# Fitting a nanobody to a FAS1-like dehydratase domain

The target is a FAS1-like dehydratase domain-containing protein from Bacillaceae. Its site spans helices and neighboring strands, with hydrophobic side chains bordered by polar and charged ones.

Target sequence: MTQLLEGRRSEVVDITVTEQMVRDYLEVIGADMEQLHIPVTMPFIFWHKLETPWLHNAGTLVHGEQAFMTHVPLSIGSTYQCHVEVKRARTKGSMQFLEHVLEVKDGDQLMCESISTIIVIGGGSK

Starting nanobody: QVQLVESGGGLVQAGGSLRLSCAASGFNIFFNIMHWYRQAPGKEREWVAAILPMGNTTHYADSVKGRFTISRDNAKNTVYLQMNSLKPEDTAVYYCNVYRSGDDGPDGRYWGQGTQVTVSA

Here is the predicted structure of the unmutated complex.
């Protein structure tokens, strides 16, 4: 089960980072709007545009560790190619620990990553 | 189709507590920003609290910080607002909202029907 999930990846989705998208994100999280900028955490919200069938009906999903890596800062107005992949999977007892890496790319250039451990509890996904 | 259904409102005395629920369907709250807004009669709708995707990172309006707690139960696809130490100025219709930024409509937001909270002096 767990080893079969390593390497699972979503389709690539184009995401445009508009000025309005940045304003909406800052407003929703209650951040300071005085200077408009793309927070290093913003790629986190791109998850809702990605399909991850291995998590559908997988049981209870719990968020574990979270990290962000910025290699090249994102630009407002630019479109990026985004996908998510299960980089590491392991089982401890009845829990599956699935390290997901959401990559934001401009062509072949990796711009940034959102690294999320998703823990599946009690799931019977096969 | 995205749907949000709020419940748990009612009449309560100042200093009391209420817990609001927002049952979501048509999407998985685990991957979405979820938040609460409120609207008092004759006033603009105002933001109250937000919880970021997947985890427990939360943000609050200054007027409710320390008294209100947003949380989620991902297994039930439900978001909560625990309201403690209620004041008459908390009287409003409370709305659950999902932020689906990008290409989903005028502002990327979907709203529930609201639930009335009335706090008597």
């Amino acid at each position: 089960m767990t080893q079969l999930l390593e390497g699972r990846r979503s389709e690539v989705v184009d995401i445009t980072v508009t000025e309005q998208m940045v304003r909406d994100y800052l407003e929703v999280i209650g951040a300071d709007m005085e200077q408009l900028h793309i927070p290093v955490t913003m790629p986190f919200i791109f998850w809702h545009k990605l399909e991850t069938p291995w998590l559908h009906n997988a049981g209870t999903l719990v968020h574990g560790e979270q990290a962000f890596m910025t290699h090249v800062p994102l630009s407002i107005g630019s479109t990026y190619q985004c996908h998510v992949e299960v980089k590491r999977a392991r089982t401890k007892g009845s829990m599956q620990f699935l390290e997901h890496v959401l990559e934001v790319k401009d062509g072949d250039q990796l711009m940034c990553e959102s690294i999320s451990t998703i823990i599946v509890i009690g799931g019977g996904s096969k | 189709q995205v749907q949000l259904v709020e419940s748990g409102g009612g009449l309560v005395q100042a200093g009391g507590s209420l817990r609001l629920s927002c049952a979501a369907s048509g999407f998985n709250i685990f991957f979405n920003i979820m938040h609460w807004y409120r609207q008092a009669p004759g006033k603009e709708r105002e933001w109250v609290a937000a919880i970021l995707p997947m985890g427990n990172t939360t943000h609050y309006a200054d007027s409710v910080k320390g008294r209100f707690t947003i949380s989620r139960d991902n297994a039930k696809n439900t978001v909560y607002l625990q309201m403690n130490s209620l004041k008459p100025e908390d009287t409003a219709v409370y709305y659950c909202n999902v932020y689906r930024s990008g290409d989903d409509g005028p502002d990327g937001r979907y709203w529930g029907q609201g639930t009335q909270v009335t706090v008597s002096a």

Numbering is sequential along each chain, not by an antibody scheme. Initially, F30, F31 and I33 in the binder's CDR1 loop cover hydrophobic target residues, including L61, W47 and V28 respectively. CDR2 meets target I29, F44 and H63, while CDR3 reaches target D24, H48 and K49.

All structures and changes in binding here come from computation, not experiment. Each mutant is compared with the parent, the best design so far, and only improvements carry forward.

## 1. Y99->R

Y99->R is predicted to be neutral. In CDR3, tyrosine's packing against target D24 gives way to a salt bridge. Losses elsewhere, including links to target H48 and K49, may offset the new charge pair. Y99 stays.

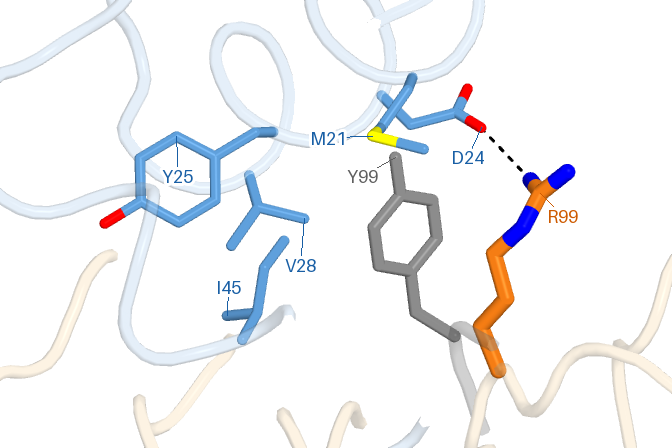
Y99->R near target M21, D24 and Y25, with the old side chain gray, the new one orange and target residues blue. Here and below, any dashes link polar atoms that lie close in one sampled model; some don't hold up in repeat predictions, and the text doesn't count them.

## 2. G55->Y

G55->Y leaves the modelled interaction about the same. This CDR2 glycine only grazes target H63. Tyrosine offers more surface, but the mutant cannot be placed reliably, so its contacts are unknown. The parent stands.

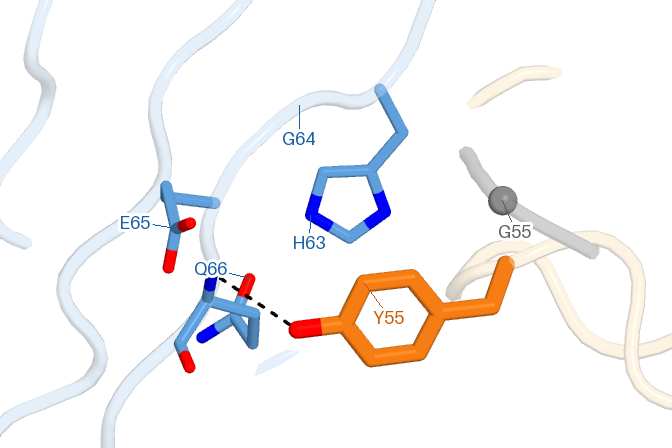
G55->Y beside target H63, G64, E65 and Q66.

## 3. N28->D/T57->I

N28->D/T57->I is expected to hurt. Neither N28 in CDR1 nor T57 in CDR2 touches the target consistently, and the mutant's position is uncertain. Contacts do not explain this result.

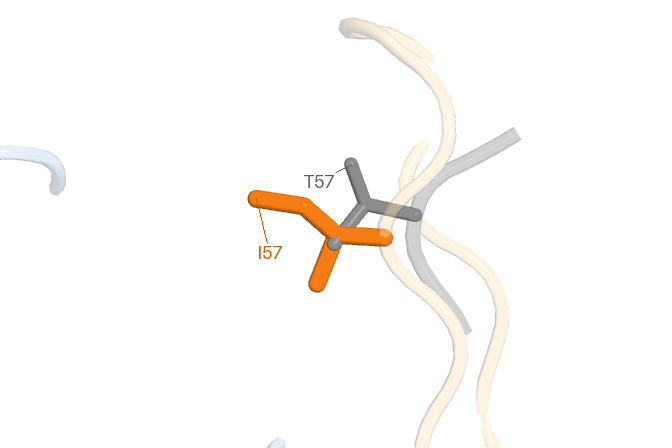
T57->I overlaid on the parent's pose, with no target residue close enough to draw.

## 4. F30->A/L52->H/S101->D

The calculation disfavors F30->A/L52->H/S101->D. In the parent, F30 rests on target L61, V62 and I118, L52 in CDR2 brushes target Y25 and I29, and S101 in CDR3 makes a backbone hydrogen bond to target H48. No dependable pose emerges. Removing a ring or adding polarity near hydrophobic surface could each be costly.

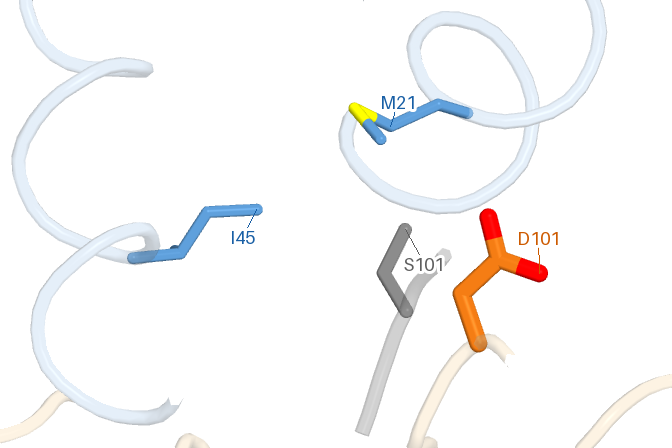
S101->D superimposed on the parent's pose, near target M21 and I45.

## 5. S101->Q/P106->D

With S101->Q/P106->D, the modelled interaction gets much stronger. Q101 keeps the backbone hydrogen bond to target H48, adds hydrogen bonds to target K49 and the T16 backbone, and lies against target T16 and M21. Binder R100 gains a hydrogen bond to the target H48 backbone, although binder D103 loses its salt bridge to target K49.

Glutamine's longer reach is a plausible explanation. Position 106 makes no lasting contact either way, but losing proline could reshape CDR3, so the credit cannot be divided. Both swaps carry forward.

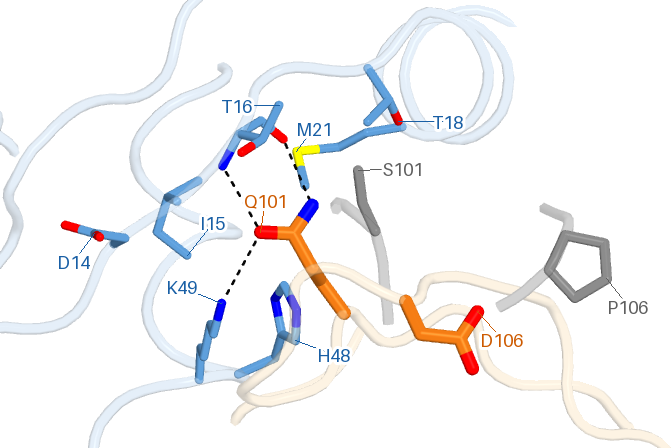
S101->Q/P106->D near target T16, M21, H48 and K49, with the old binder laid onto the new pose.

## 6. P53->Q/Y99->F/R109->W

P53->Q/Y99->F/R109->W is predicted to be strongly deleterious. The parent's CDR2 proline contacts target F44 and I45. In CDR3, Y99 lies against target M21 and D24, and R109 forms a salt bridge with that aspartate. Tryptophan cannot preserve the charge pair, a possible cause, though the mutant has no trustworthy pose.

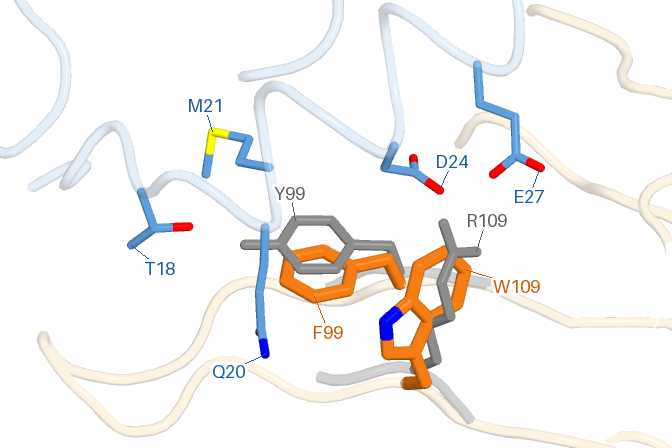
Y99->F/R109->W overlaid on the parent's pose, near target Q20, M21, D24 and E27.

## 7. G55->R

G55->R is favored by the calculation. Where glycine scarcely reaches target H63, arginine lies against both target F44 and H63. Its flexible chain and flat guanidinium group probably suit these rings. Size alone seems insufficient, since tyrosine brings no gain here. R55 joins the parent.

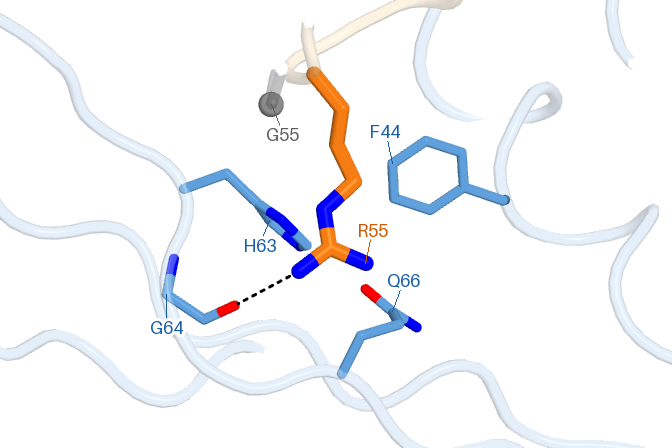
G55->R beside target F44, H63 and Q66.

## 8. F31->W/P53->K/Y99->V

The F31->W/P53->K/Y99->V mutant is expected to be a much weaker binder. It enlarges the CDR1 ring facing target W47 and L55, puts charge beside target F44 and I45, and shortens a side chain that spans target T18, Q20, M21 and D24. Any of these could disturb the fit, and the new arrangement is unresolved.

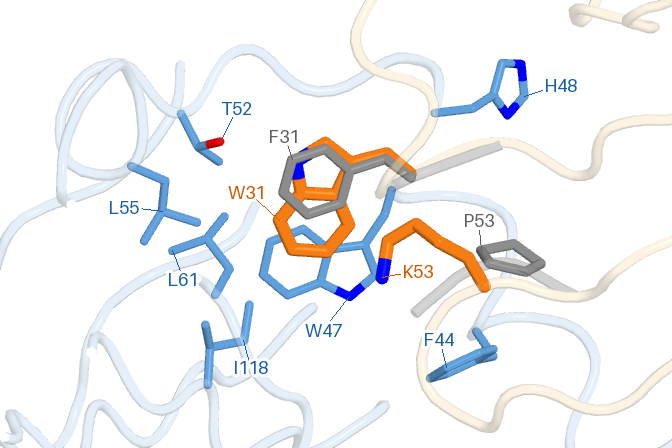
F31->W/P53->K laid onto the parent's pose, near target F44, W47, H48 and L55.

## 9. H35->Q/Y99->W/D107->E

H35->Q/Y99->W/D107->E is expected to hurt considerably. Position 35 in CDR1 loses its hydrogen bond to target D24. W99 touches target M21 and H48, giving up tyrosine's contacts with target T18, Q20 and D24, and the binder's framework W47 leaves target E27.

In CDR3, E107 keeps contact with target Q20 and adds hydrogen bonds to target T18 and the M21 backbone. These apparently cannot repay the losses around the target's acidic residues.

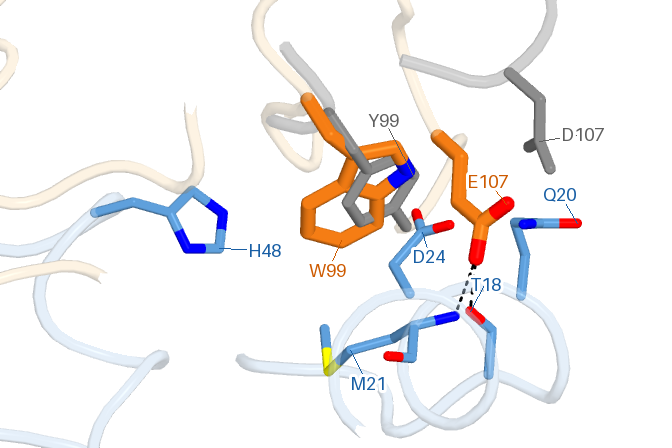
Y99->W/D107->E among target T18, Q20, M21, D24 and H48.

## 10. I33->H/M54->S/Y99->M

The modelled interaction gets far weaker with I33->H/M54->S/Y99->M. In the parent, I33 nestles among target D24, Y25, V28 and I45, while M54 in CDR2 covers target F44, W47, H63 and I118. Polar replacements probably suit these largely hydrophobic patches poorly, and M99 lacks tyrosine's hydroxyl for bonding to target T18. No reliable pose is available to check this.

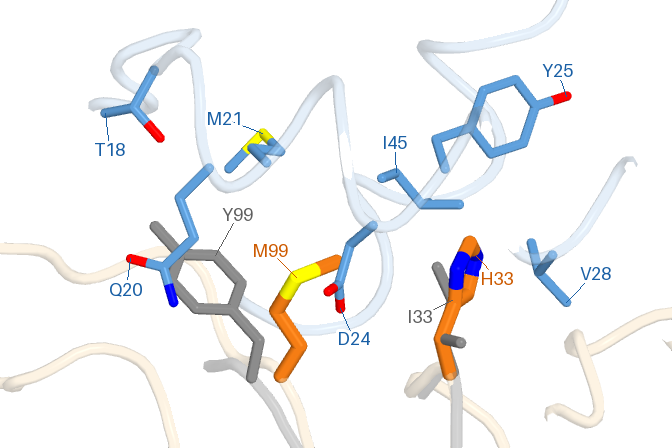
I33->H/Y99->M overlaid on the parent's pose, near target M21, D24, Y25, V28 and I45.

## 11. L52->P/T57->S

L52->P/T57->S is predicted to be deleterious. L52 now contacts target Y25, V28 and F44, of which proline retains only V28. Position 57 stays out of steady contact. Lost hydrophobic packing or a constrained CDR2 backbone may outweigh a new contact between binder F30 and target H63.

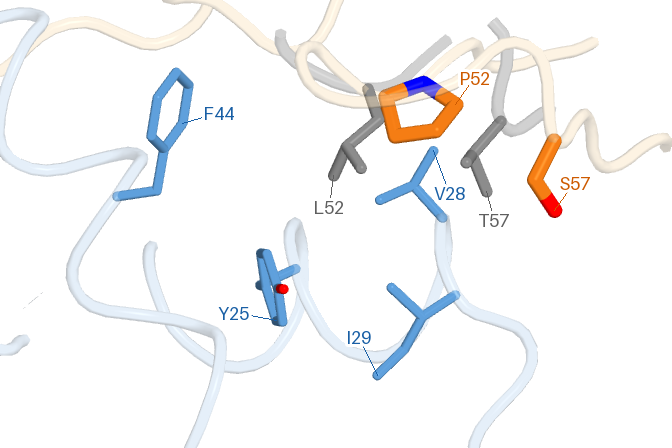
L52->P/T57->S with target Y25, V28, I29 and F44.

## 12. G105->S

The calculation strongly disfavors G105->S. Neither residue touches the target steadily, yet nearby contacts shift. Binder R100 loses its hydrogen bond to target H48, and Q101 loses packing against target T16 while gaining a backbone hydrogen bond to target K49. Glycine may permit a CDR3 shape that serine resists.

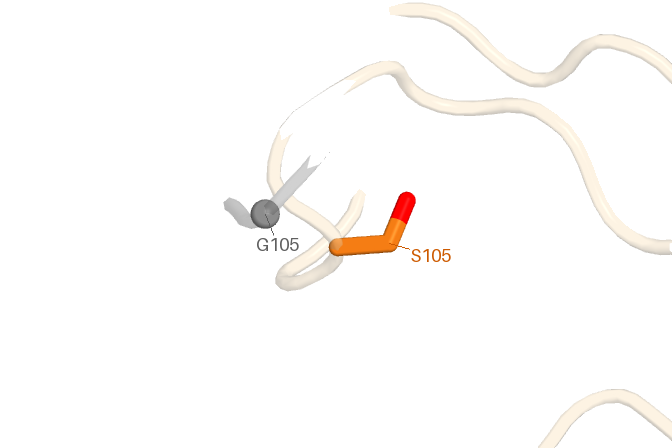
G105->S, with no target residue near enough to show.

## 13. T57->I/Y99->L/R100->L

T57->I/Y99->L/R100->L is expected to help. I57 reaches target I29, a hydrophobic contact that threonine lacks. L99 still covers target Q20, M21 and D24, and L100 still meets target H48, although the hydrogen bonds from both positions disappear. Binder M54 shifts from target W47 toward Q66 and F68.

Nonpolar packing thus seems adequate at 99 and 100. T57->I also appears in the disfavored mutant 3, so its own contribution is unclear. All three swaps are kept.

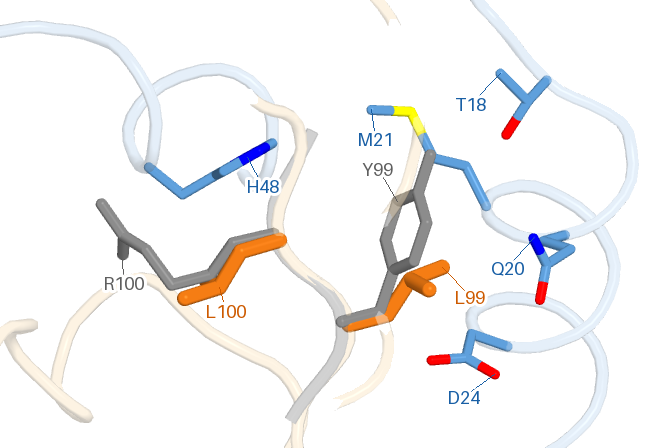
Y99->L/R100->L beside target Q20, M21, D24 and H48.

## 14. F30->I/R109->K

F30->I/R109->K yields a much weaker predicted binder. The parent's F30 spans target L61, V62, H63 and I118, and R109 pairs with target D24. Isoleucine branches close to the backbone, while lysine keeps the charge without arginine's hydrogen-bonding geometry. Either could matter, but the mutant's placement is uncertain.

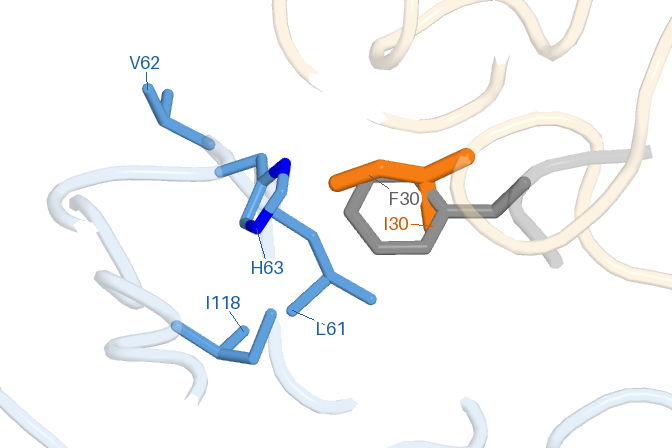
F30->I near target L61, V62, H63 and I118.

## 15. L100->V/R109->H

L100->V/R109->H is heavily disfavored by the calculation. Valine has less reach toward target H48, and a short, mostly neutral histidine is unlikely to maintain the salt bridge to target D24. The new contacts cannot be established. Every mutant replacing R109 fares badly, although none changes it alone.

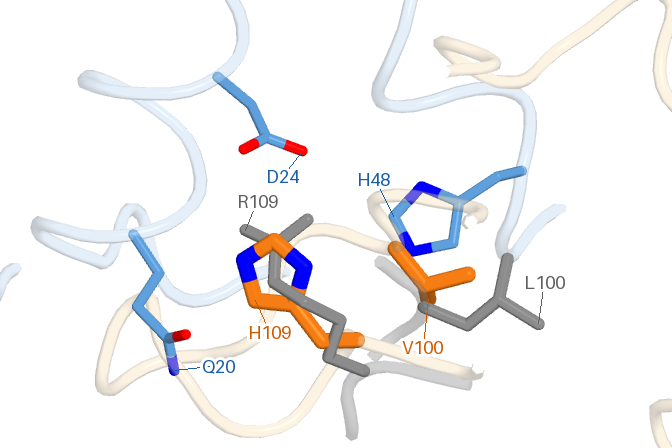
L100->V/R109->H superimposed on the parent's pose, near target Q20, D24 and H48.

## 16. F30->L/P53->V/T58->N

F30->L/P53->V/T58->N is predicted to be beneficial. The swapped residues' contacts do not show why. L30 gives up phenylalanine's broad packing and only skims target L61, V53 loses proline's faint touch on target H63, and position 58 in CDR2 brushes target V28 either way.

Elsewhere, binder F31 gains target F44 and H48, and H35 gains a hydrogen bond to target E27, while binder L52 and M54 shed some packing. The loops may settle better overall. This mutant becomes the parent.

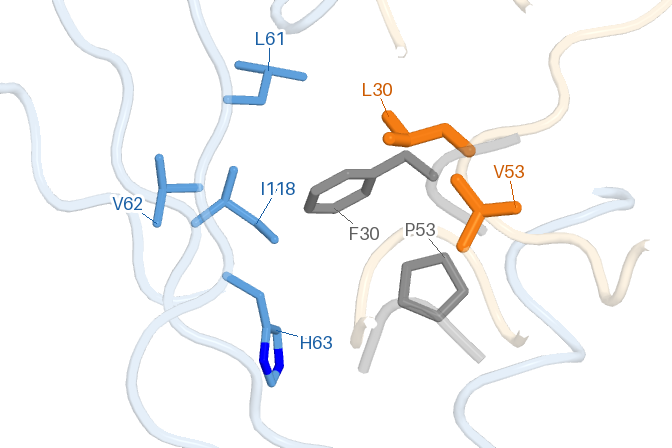
F30->L/P53->V with target L61, V62, H63 and I118.

## 17. R55->V/N58->T/L99->Y

With R55->V/N58->T/L99->Y, the modelled interaction weakens sharply. V55 retains target F44 and H63 but loses arginine's reach to target Q66 and F68, and binder F31 and M54 also lose packing. T58 still grazes target V28, and Y99 recovers its hydrogen bond to target T18. Shortening residue 55 is a plausible cause, though the two reversions may contribute. The parent is retained.

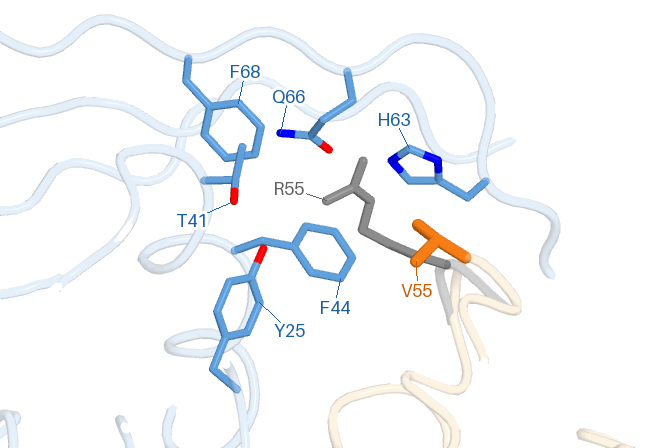
R55->V near target F44, H63, Q66 and F68.

## The resulting design and what the target asks for

Mutant 16 is the best design, predicted to bind far more strongly than the start. It carries F30->L/P53->V/G55->R/T57->I/T58->N/Y99->L/R100->L/S101->Q/P106->D.

Final nanobody: QVQLVESGGGLVQAGGSLRLSCAASGFNILFNIMHWYRQAPGKEREWVAAILVMRNINHYADSVKGRFTISRDNAKNTVYLQMNSLKPEDTAVYYCNVLLQGDDGDDGRYWGQGTQVTVSA

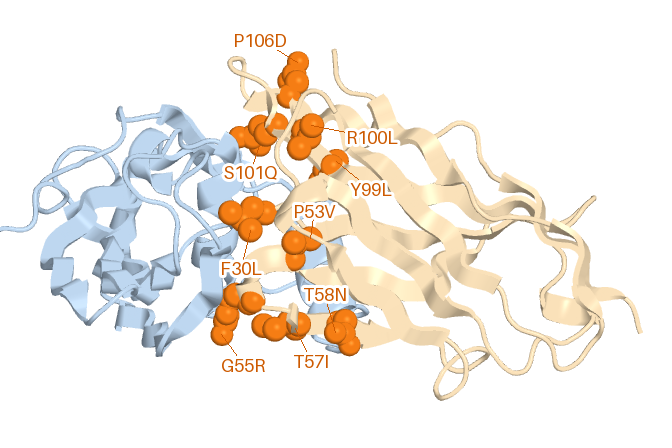
The final complex, with the target pale blue, the binder pale orange and side chains that differ from the start as orange spheres.

The predictions favor a hydrophobic center. Binder I33, L52 and I57 cover the helical patch around target V28, I29 and I45. Aromatic F31 meets target F44, W47 and H48, and flexible M54 extends to the target strands at L61 and I118. At binder position 55, arginine's long side chain is preferred across target F44 and H63, the only gain isolated by a single swap.

Around that center, they favor matched polar groups: binder Q101 toward target T16 and H48, H35 toward target D24 and E27, and R109 paired with target D24. Leucine suffices at binder positions 99 and 100.

The calculations argue against replacing G105 with serine, even though it makes no steady contact. Less certainly, because these swaps come in groups, they discourage replacing R109, shortening R55, putting proline at 52, or introducing polar side chains at binder positions 33 and 52 to 54.